# Fitting a nanobody to internal virion protein A

The site on internal virion protein A posed a problem of mixed chemistry. A helix displayed leucine and methionine among threonines, with aspartates near both ends, while the neighbouring surface was rich in histidine. A binder had to cover nonpolar groups without stranding the polar ones, which lose their hydrogen bonds to water on burial.

Target sequence: MITFTDLREAGTEQTLAWLTALSENLRPSDRDEIAATHDLDPLLSLTTSVMLSDMAWIIHADGAPVAVFGCASSGCPGSGLVWMMGTPAMDVRPTALGIARATLPYLRRMHALYPCLWNHIDARNEKSMTWLRWSGFRLLEAHPEHGRERRLFFTFARYDPHV

Starting nanobody (VHH): QVQLVESGGGSVQAGGSLRLSCAASGKISDIKMLGWFRQAPGKEREGVAALFLKNGFKYYADSVKGRFTVSLDNAKNTVYLQMNSLKPEDTALYYCAALVPTDDPDSLHGIVMYWGQGTQVTVSA

Predicted complex (target, then binder):
């Protein structure tokens, strides 16, 4: 059973407990992407992403936290940064398909704030690129020396389909 | 541009206390997080404590929870780290950091981290 919890409505202690669990079991591809982009350790990286977001949700599968995602201002009107991190459990069928279907209403909510949702993705992060494609994102520009490790990243974006 | 200047480091016996200060200047209205990081010799830099300005949320690493307190003086644009019950394991170079959003396409996911020069904390057994 897949459930979504709004982290703006969850308690601080519970939120930190879920983020701690996720940080200790991140997908290798997500851990590698964090390391390539900034100096924050995984738990602080997740905490920062949640605290800076206008909207953020944690996903549970069968009672276990498996992913966290959200959006934040990009500094440009009409566009927001979208992000998602998770454990290997989020990629196992049928859980993966269930999450992909259930996230569409949340993308619609984010588009109410930001007609354009975008960010950068590490080219090595094939699992997240699969998620992006399922969710209606397109890969765009390449950035061959992005982040502190100077690695290939792609810009990805989704435009509100009803605008 | 944000400039960060740390002070208050030094040597202390185990069980003692120190208070670190970090004065922020420049374009400080855009800061979203002010935090303290530390790096011991041969180890990676790790987050110690952070204050998120939007909602006042305070983050602490497990190793310092209950012993360290982060706070902000808005009038002085100064973030503090009160370090109590210090242990030899707390010995490190402590950095102040500020997280600022940016629209630079080459930035790290739309943010920039500004760092201070660091202040040494040494805790003797």
């Amino acid at each position: 059973m897949i459930t979504f919890t709004d982290l703006r409505e969850a308690g601080t202690e519970q939120t930190l407990a879920w983020l701690t669990a996720l940080s200790e079991n991140l997908r290798p591809s997500d851990r590698d992407e964090i390391a390539a982009t900034h100096d924050l350790d995984p738990l602080l990286s997740l905490t920062t992403s949640v605290m800076l977001s206008d909207m953020a949700w944690i996903i549970h599968a069968d009672g276990a936290p498996v992913a966290v995602f959200g959006c934040a201002s990009s500094g440009c009107p009409g566009s927001g940064l979208v992000w998602m991190m998770g454990t290997p459990a989020m990629d196992v069928r049928p859980t993966a398909l269930g999450i992909a279907r259930a996230t569409l209403p949340y993308l619609r909510r984010m588009h109410a704030l930001y007609p354009c949702l975008w960010n950068h993705i590490d080219a090595r992060n094939e699992k997240s690129m699969t998620w992006l494609r399922w969710s209606g994102f397109r890969l765009l520009e390449a950035h061959p020396e992005h982040g502190r490790e100077r690695r290939l990243f792609f810009t990805f974006a989704r435009y509100d389909p009803h605008v | 541009q944000v400039q960060l200047v740390e002070s208050g480091g030094g040597s202390v016996q185990a069980g003692g206390s120190l208070r670190l200060s970090c004065a922020a200047s420049g374009k400080i209205s855009d800061i979203k997080m002010l935090g303290w990081f530390r790096q011991a010799p041969g180890k990676e830099r790790e987050g110690v404590a952070a204050l998120f300005l939007k909602n006042g949320f305070k983050y602490y690493a497990d190793s310092v929870k209950g012993r360290f307190t982060v706070s902000l003086d808005n009038a002085k644009n100064t973030v503090y780290l009160q370090m109590n019950s210090l242990k030899p394991e707390d010995t490190a170079l402590y950095y102040c950091a500020a997280l600022v959003p940016t629209d630079d396409p080459d930035s790290l996911h739309g943010i920039v981290m500004y760092w201070g020069q660091g202040t040494q904390v040494t805790v003797s057994a």

All structures and outcomes here were computed predictions, untested by experiment. Residues are numbered sequentially along each chain, not by an antibody scheme.

At the start, the binder's CDR2 laid F52, F57 and Y59 along the target helix from L43 to M51, and binder K32 and L99 met target L52. From the framework, F37 covered target L40 and L44, and the G47 backbone hydrogen-bonded to target D41. CDR3 reached target T37, H38, N119 and H120. Each trial applied script-chosen edits to the parent sequence, the best design up to that point.

## The helix face and the CDR3 loop

The first trial changed the binder's F to I at position 52, P to M at position 105 and S to N at position 107. Under these edits, interaction with the target was predicted to be strongly disfavoured. F52 had rested on target T47, T48 and M51, the P105 backbone had bonded to target H120, and S107 had grazed target H146. The variant could not be placed reliably, and no edit could be singled out.

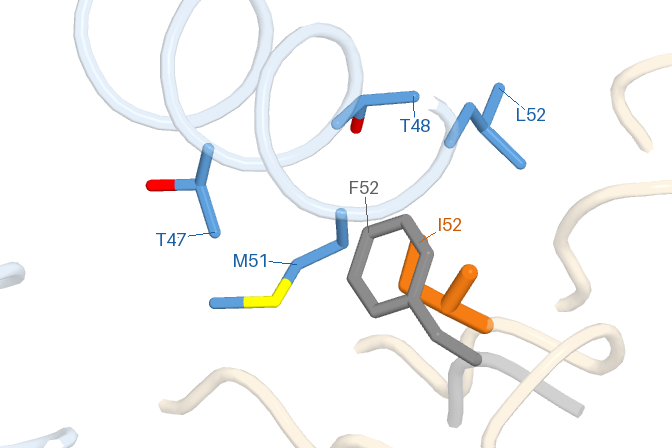
F to I at position 52, with the old side chain in gray, the new one in orange and target T47, T48, M51 and L52 in blue. The close-ups each come from a single predicted structure, whose polar contacts are dashed; the text goes by what most predictions agree on, which may be fewer bonds.

The second trial combined Y to M at position 59, L to Y at position 99, T to S at position 102 and P to Y at position 105. This variant was modelled as a far weaker binder than the parent sequence. Y59 had spanned target L43, L44 and T47, while L99, T102 and P105 had met target L52, S74 and H120, respectively. Losing a broad ring from the helix or crowding CDR3 might have been responsible, but no dependable structure emerged to distinguish them.

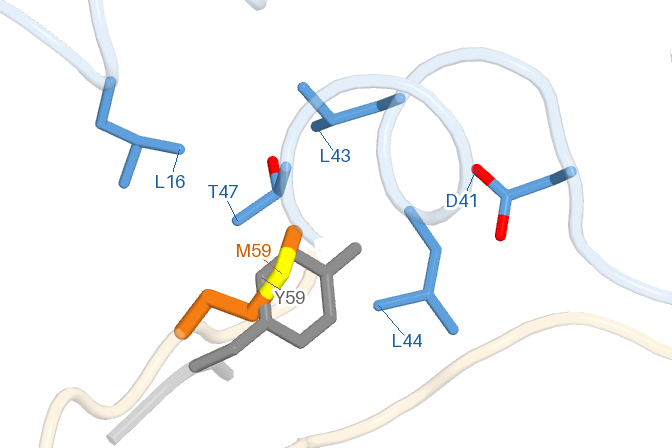
Y to M at position 59, beside target L43, L44 and T47.

The third trial made K to R at position 54, F to Q at position 57, T to E at position 102 and L to V at position 108. Together they greatly weakened predicted binding and left the binder's placement uncertain. K54 and T102 had only brushed the target, whereas F57 had covered target T12, T47 and M51, and L108 had lain against target T37 and H38. A polar glutamine and a shorter valine plausibly gave up nonpolar contact in both regions.

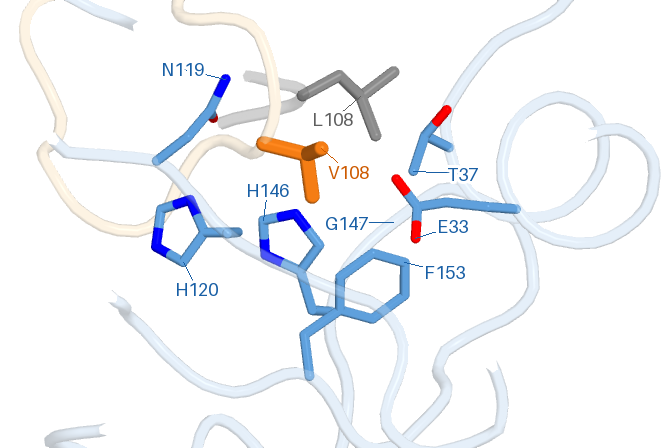
L to V at position 108, laid onto the parent's pose near target T37, H120 and H146.

## Around target H38, N119 and H120

The fourth trial changed H to N at position 109. Against the target, this variant was predicted to perform about on par with the parent sequence, which was retained. The histidine's hydrogen bond to target N119 gave way to glancing contacts with target H38, L81, N119 and H120. That bond therefore seemed dispensable, perhaps because it scarcely repaid the cost of displacing water.

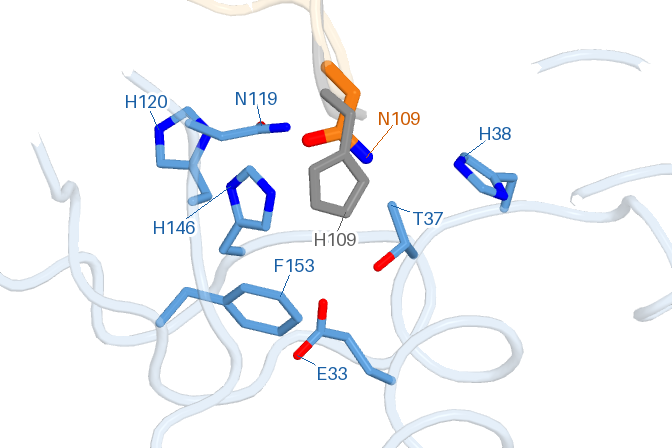
H to N at position 109, among target H38, N119 and H120.

The fifth trial joined Y to H at position 59, D to E at position 103 and L to I at position 108. With these edits, the computed interaction was heavily disfavoured, and no credible complex formed. D103 had merely skimmed target S74 and C76, so the likelier causes were a smaller, more polar ring over target L43 and L44, or altered branching against target T37 and H38.

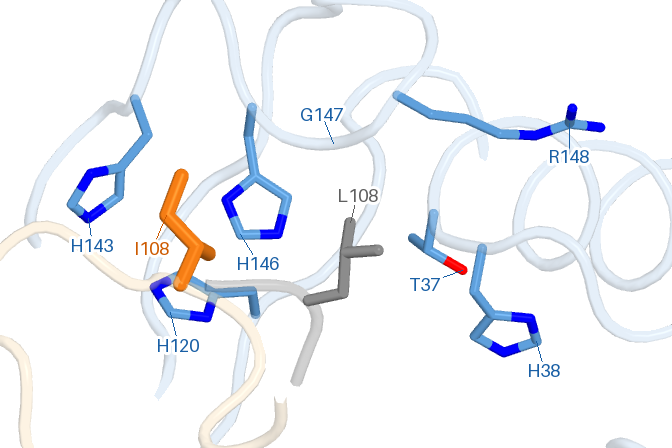
L to I at position 108, overlaid on the parent's pose beside target T37, H38 and H146.

## The middle of the helix and the surface near target W118

The sixth trial made F to V at position 52 alone. The variant was expected to be a far weaker binder than the parent sequence. With the ring over target T47, T48 and M51 gone, the binder had no well-defined position. Valine is also hydrophobic, so this patch probably required the reach and flat face of the larger side chain.

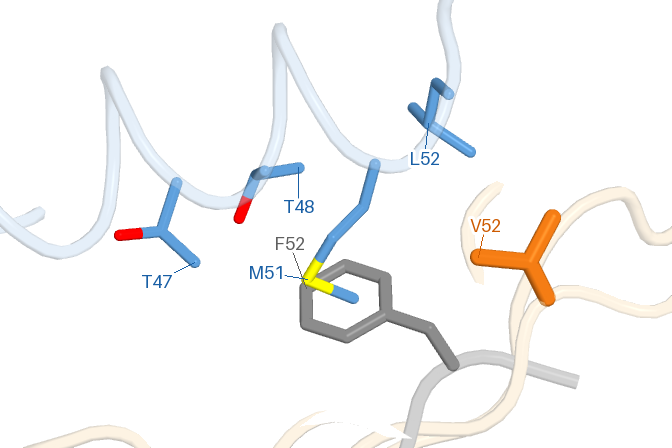
F to V at position 52, facing target T47, T48, M51 and L52.

The seventh trial, P to L at position 105, left predicted binding essentially unchanged and was not carried forward. Leucine kept the backbone hydrogen bond to target H120 and added contact with target W118. Proline's rigid ring was apparently unnecessary for that bond, and the extra contact brought no evident benefit.

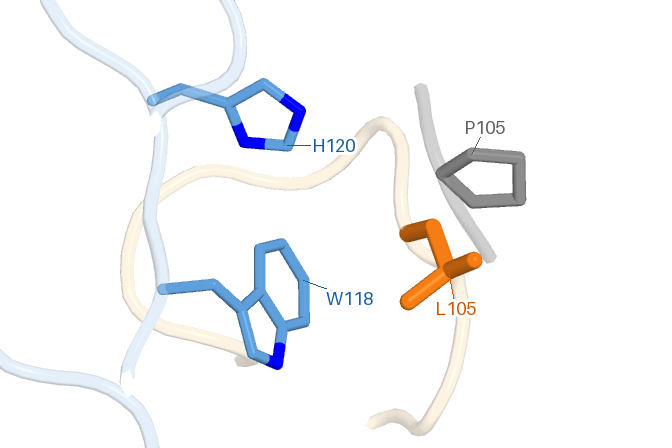
P to L at position 105, with target W118 and H120.

The eighth trial combined F to L at position 52, F to M at position 57 and G to I at position 110. In the predictions it performed far worse than the parent sequence and gave no trustworthy arrangement. Both rings over target T47 and M51 had become aliphatic, and a bulky residue had replaced a glycine lying just within reach of target L81. Either poorer coverage or crowding could have explained the loss.

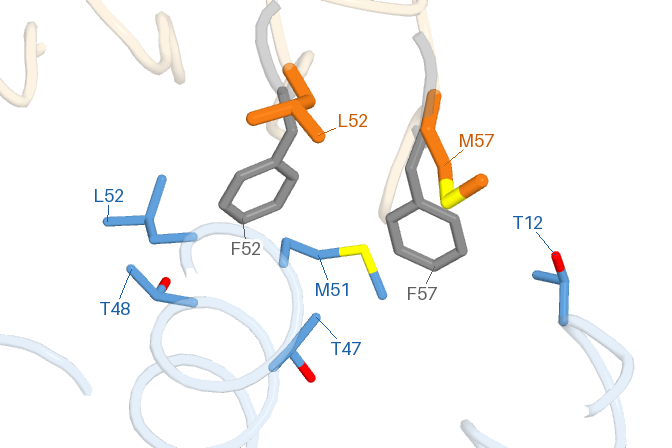
F to L at position 52 and F to M at position 57, laid onto the parent's pose against target T12, T47, T48 and M51.

## The end of the helix and the histidine loops

The ninth trial made D to S at position 30, K to R at position 54, L to P at position 108 and I to R at position 111. These edits strengthened predicted binding, and the variant became the parent sequence. Where lysine had made only light contact, binder R54 formed a salt bridge with target D54 and hydrogen bonds to the backbone of target M51 and S53. Arginine's several donors suit the exposed carbonyls at a helix end.

Binder P108 kept contact with target T37 and H38, added H146 and made a backbone hydrogen bond to H38. R111 newly reached target L52, while position 30 remained without a lasting contact. The credit could not be divided, and the same arginine at position 54 had not rescued the third trial.

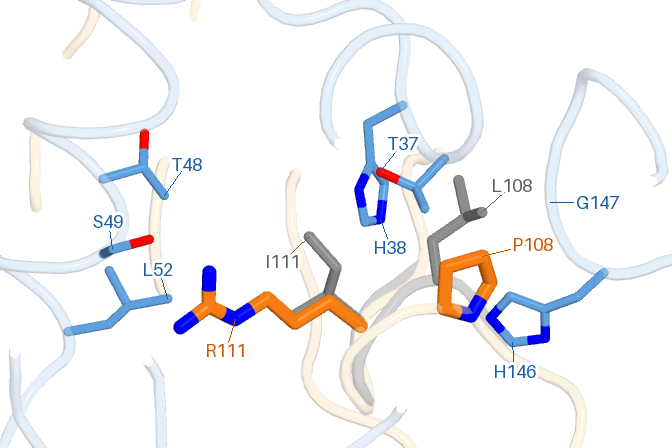
L to P at position 108 and I to R at position 111, with target T37, H38, L52 and H146.

The tenth trial introduced F to Y at position 52, P to R at position 101 and R to T at position 111. Under this variant, the modelled interaction was favoured, and all three edits were kept. Tyrosine still covered target T47, T48 and M51, though no longer L52, and hydrogen-bonded to both the side chain and backbone of T48. A hydroxyl-bearing ring plausibly matched threonine's own mix of methyl and hydroxyl groups.

Binder T111 left target L52 for a hydrogen bond to target H38, and R101 lightly met target S73 and S74. Elsewhere, the binder's G47 and D106 backbones gained bonds to target D41 and H146, respectively. Binder F57 exchanged target T47 for L16, and H109 withdrew from target T37 and H38. No single edit could claim the gain.

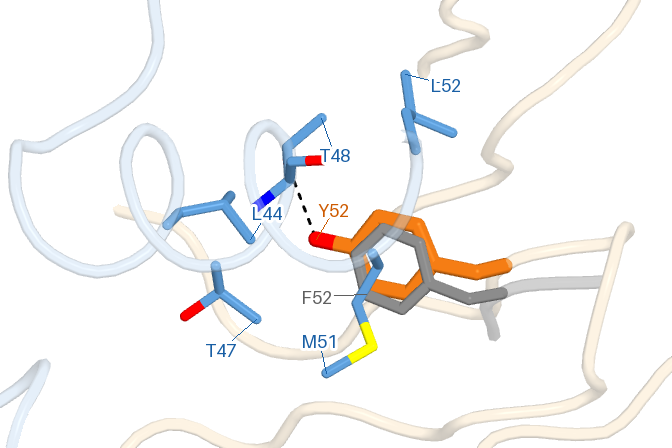
F to Y at position 52, over target T47, T48 and M51.

The eleventh trial changed K to L at position 32, in CDR1. This variant was a stronger predicted binder than the parent sequence and replaced it. Both side chains leaned on target L52, but leucine presumably did so without bringing a charge near a nonpolar surface. Binder N55 also gained a hydrogen bond to the backbone of target M51, while P108 lost its bond to target H38 and W115 its contact with target D39.

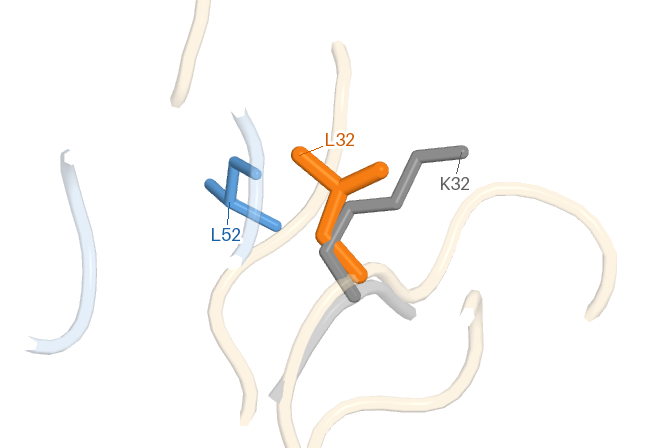
K to L at position 32, next to target L52.

## CDR2 along the helix

The twelfth trial made R to S at position 54, Y to V at position 59, S to V at position 107 and M to K at position 113. The edits weakened computed binding, and the binder sat differently. S54 bonded to target T12 instead of the helix end, V59 held target L43 and L44 but missed T47, and V107 lost faint contacts with target H120 and H146. K113 left target H38 to engage L52 and take over the salt bridge with D54, which evidently did not make up for the other changes.

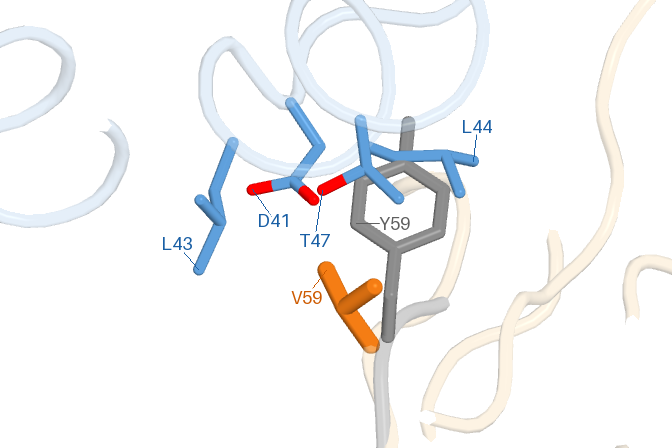
Y to V at position 59, with the old binder laid onto the new pose beside target L43, L44 and T47.

The thirteenth trial combined Y to T at position 52, N to Q at position 55 and D to L at position 106. Against the target, it was predicted to fare far worse than the parent sequence, with no convincing bound geometry. Threonine kept a hydroxyl but lacked the ring, glutamine lengthened the side chain that had bonded to target M51, and leucine could not replace aspartate's hydrogen bond to target H143. Any of these might have contributed.

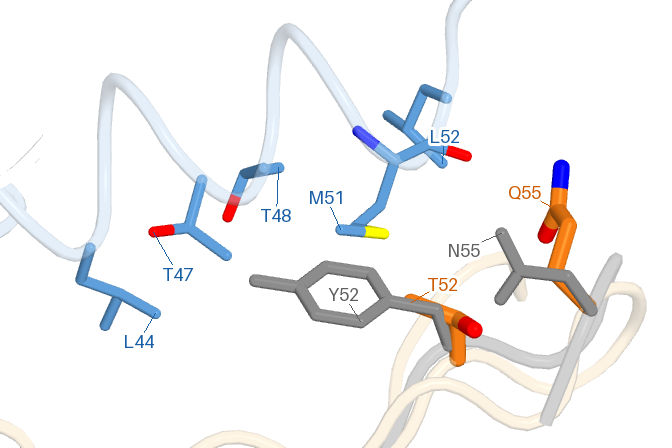
Y to T at position 52 and N to Q at position 55, overlaid on the parent's pose near target T47, T48 and M51.

## Between target L52 and H38

The fourteenth trial made L to R at position 32, Y to F at position 52, L to I at position 53 and V to Y at position 112. With these edits, interaction was expected to be disfavoured. Binder F52 still covered the helix but lost the hydrogen bonds to target T48, and R32 returned a charge to the vicinity of target L52. These seemed the likelier causes, since positions 53 and 112 had little or no contact. The bond from binder N55 to target M51 also disappeared.

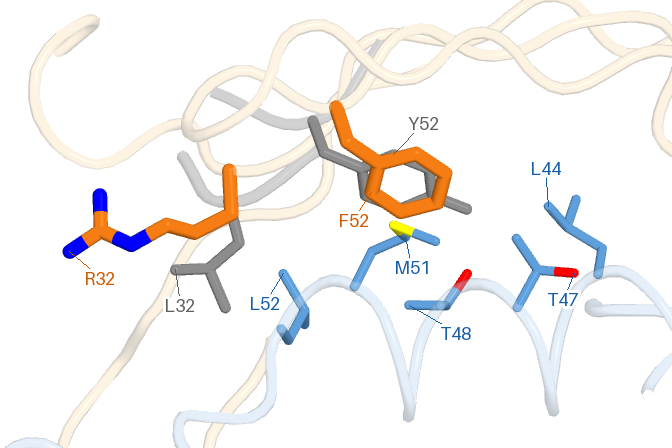
Y to F at position 52 and L to R at position 32, with target T48, M51 and L52.

The fifteenth trial changed only T to L at position 111. The result was a weaker modelled binder than the parent sequence. Leucine surrendered the hydrogen bond to target H38 for a slight touch on target L52, and binder L99 and M113 also came off H38. The small polar threonine may thus have helped to hold neighbouring parts of CDR3 against that histidine.

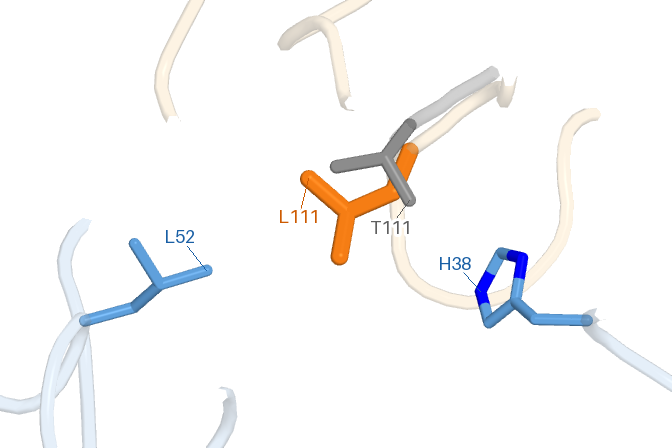
T to L at position 111, with target H38 and L52.

The sixteenth trial joined R to L at position 54, Y to F at position 59 and L to Q at position 99. These edits sharply weakened predicted binding, leaving the complex unresolved. Leucine could not reproduce arginine's polar bonds to target S53 and D54. That was a plausible cause, although the ring over target L43, L44 and T47 also lost its hydroxyl, and the side chain at position 99, against target H38, became polar.

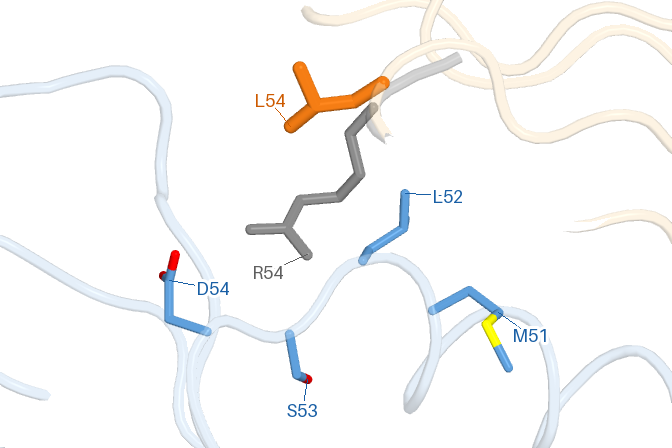
R to L at position 54, laid onto the parent's pose beside target M51, L52, S53 and D54.

## The whole interface

The best design came from the eleventh trial and was predicted to bind far better than the starting nanobody. It carried S30, L32, Y52, R54, R101, P108 and T111.

Final sequence: QVQLVESGGGSVQAGGSLRLSCAASGKISSILMLGWFRQAPGKEREGVAALYLRNGFKYYADSVKGRFTVSLDNAKNTVYLQMNSLKPEDTALYYCAALVRTDDPDSPHGTVMYWGQGTQVTVSA

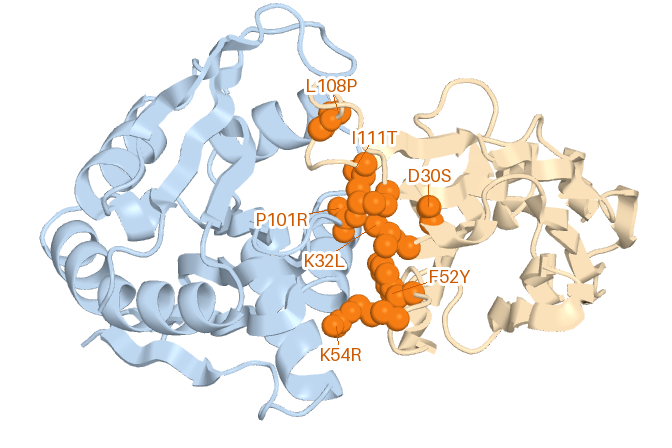
The final complex, with the target in pale blue, the binder in pale orange and the side chains that differ from the start as orange spheres.

The predictions favoured aromatic rings along the target helix at binder positions 52, 57 and 59. The evidence was firmest at position 52, where valine alone caused a large predicted loss and tyrosine could also bond to target T48. Positions 57 and 59 were only changed alongside others. Around this core, the favoured design placed leucine at position 32 against target L52, arginine at position 54 beside target D54, and threonine at position 111 on target H38. Binder D106 and P108 engaged the histidine loops, though neither was tested alone, while position 105 tolerated leucine and position 109 asparagine.

The changes to avoid, as computed, were shrinking the CDR2 rings, putting a positive charge at position 32, and replacing the polar side chain at position 111, and probably at 54, with leucine.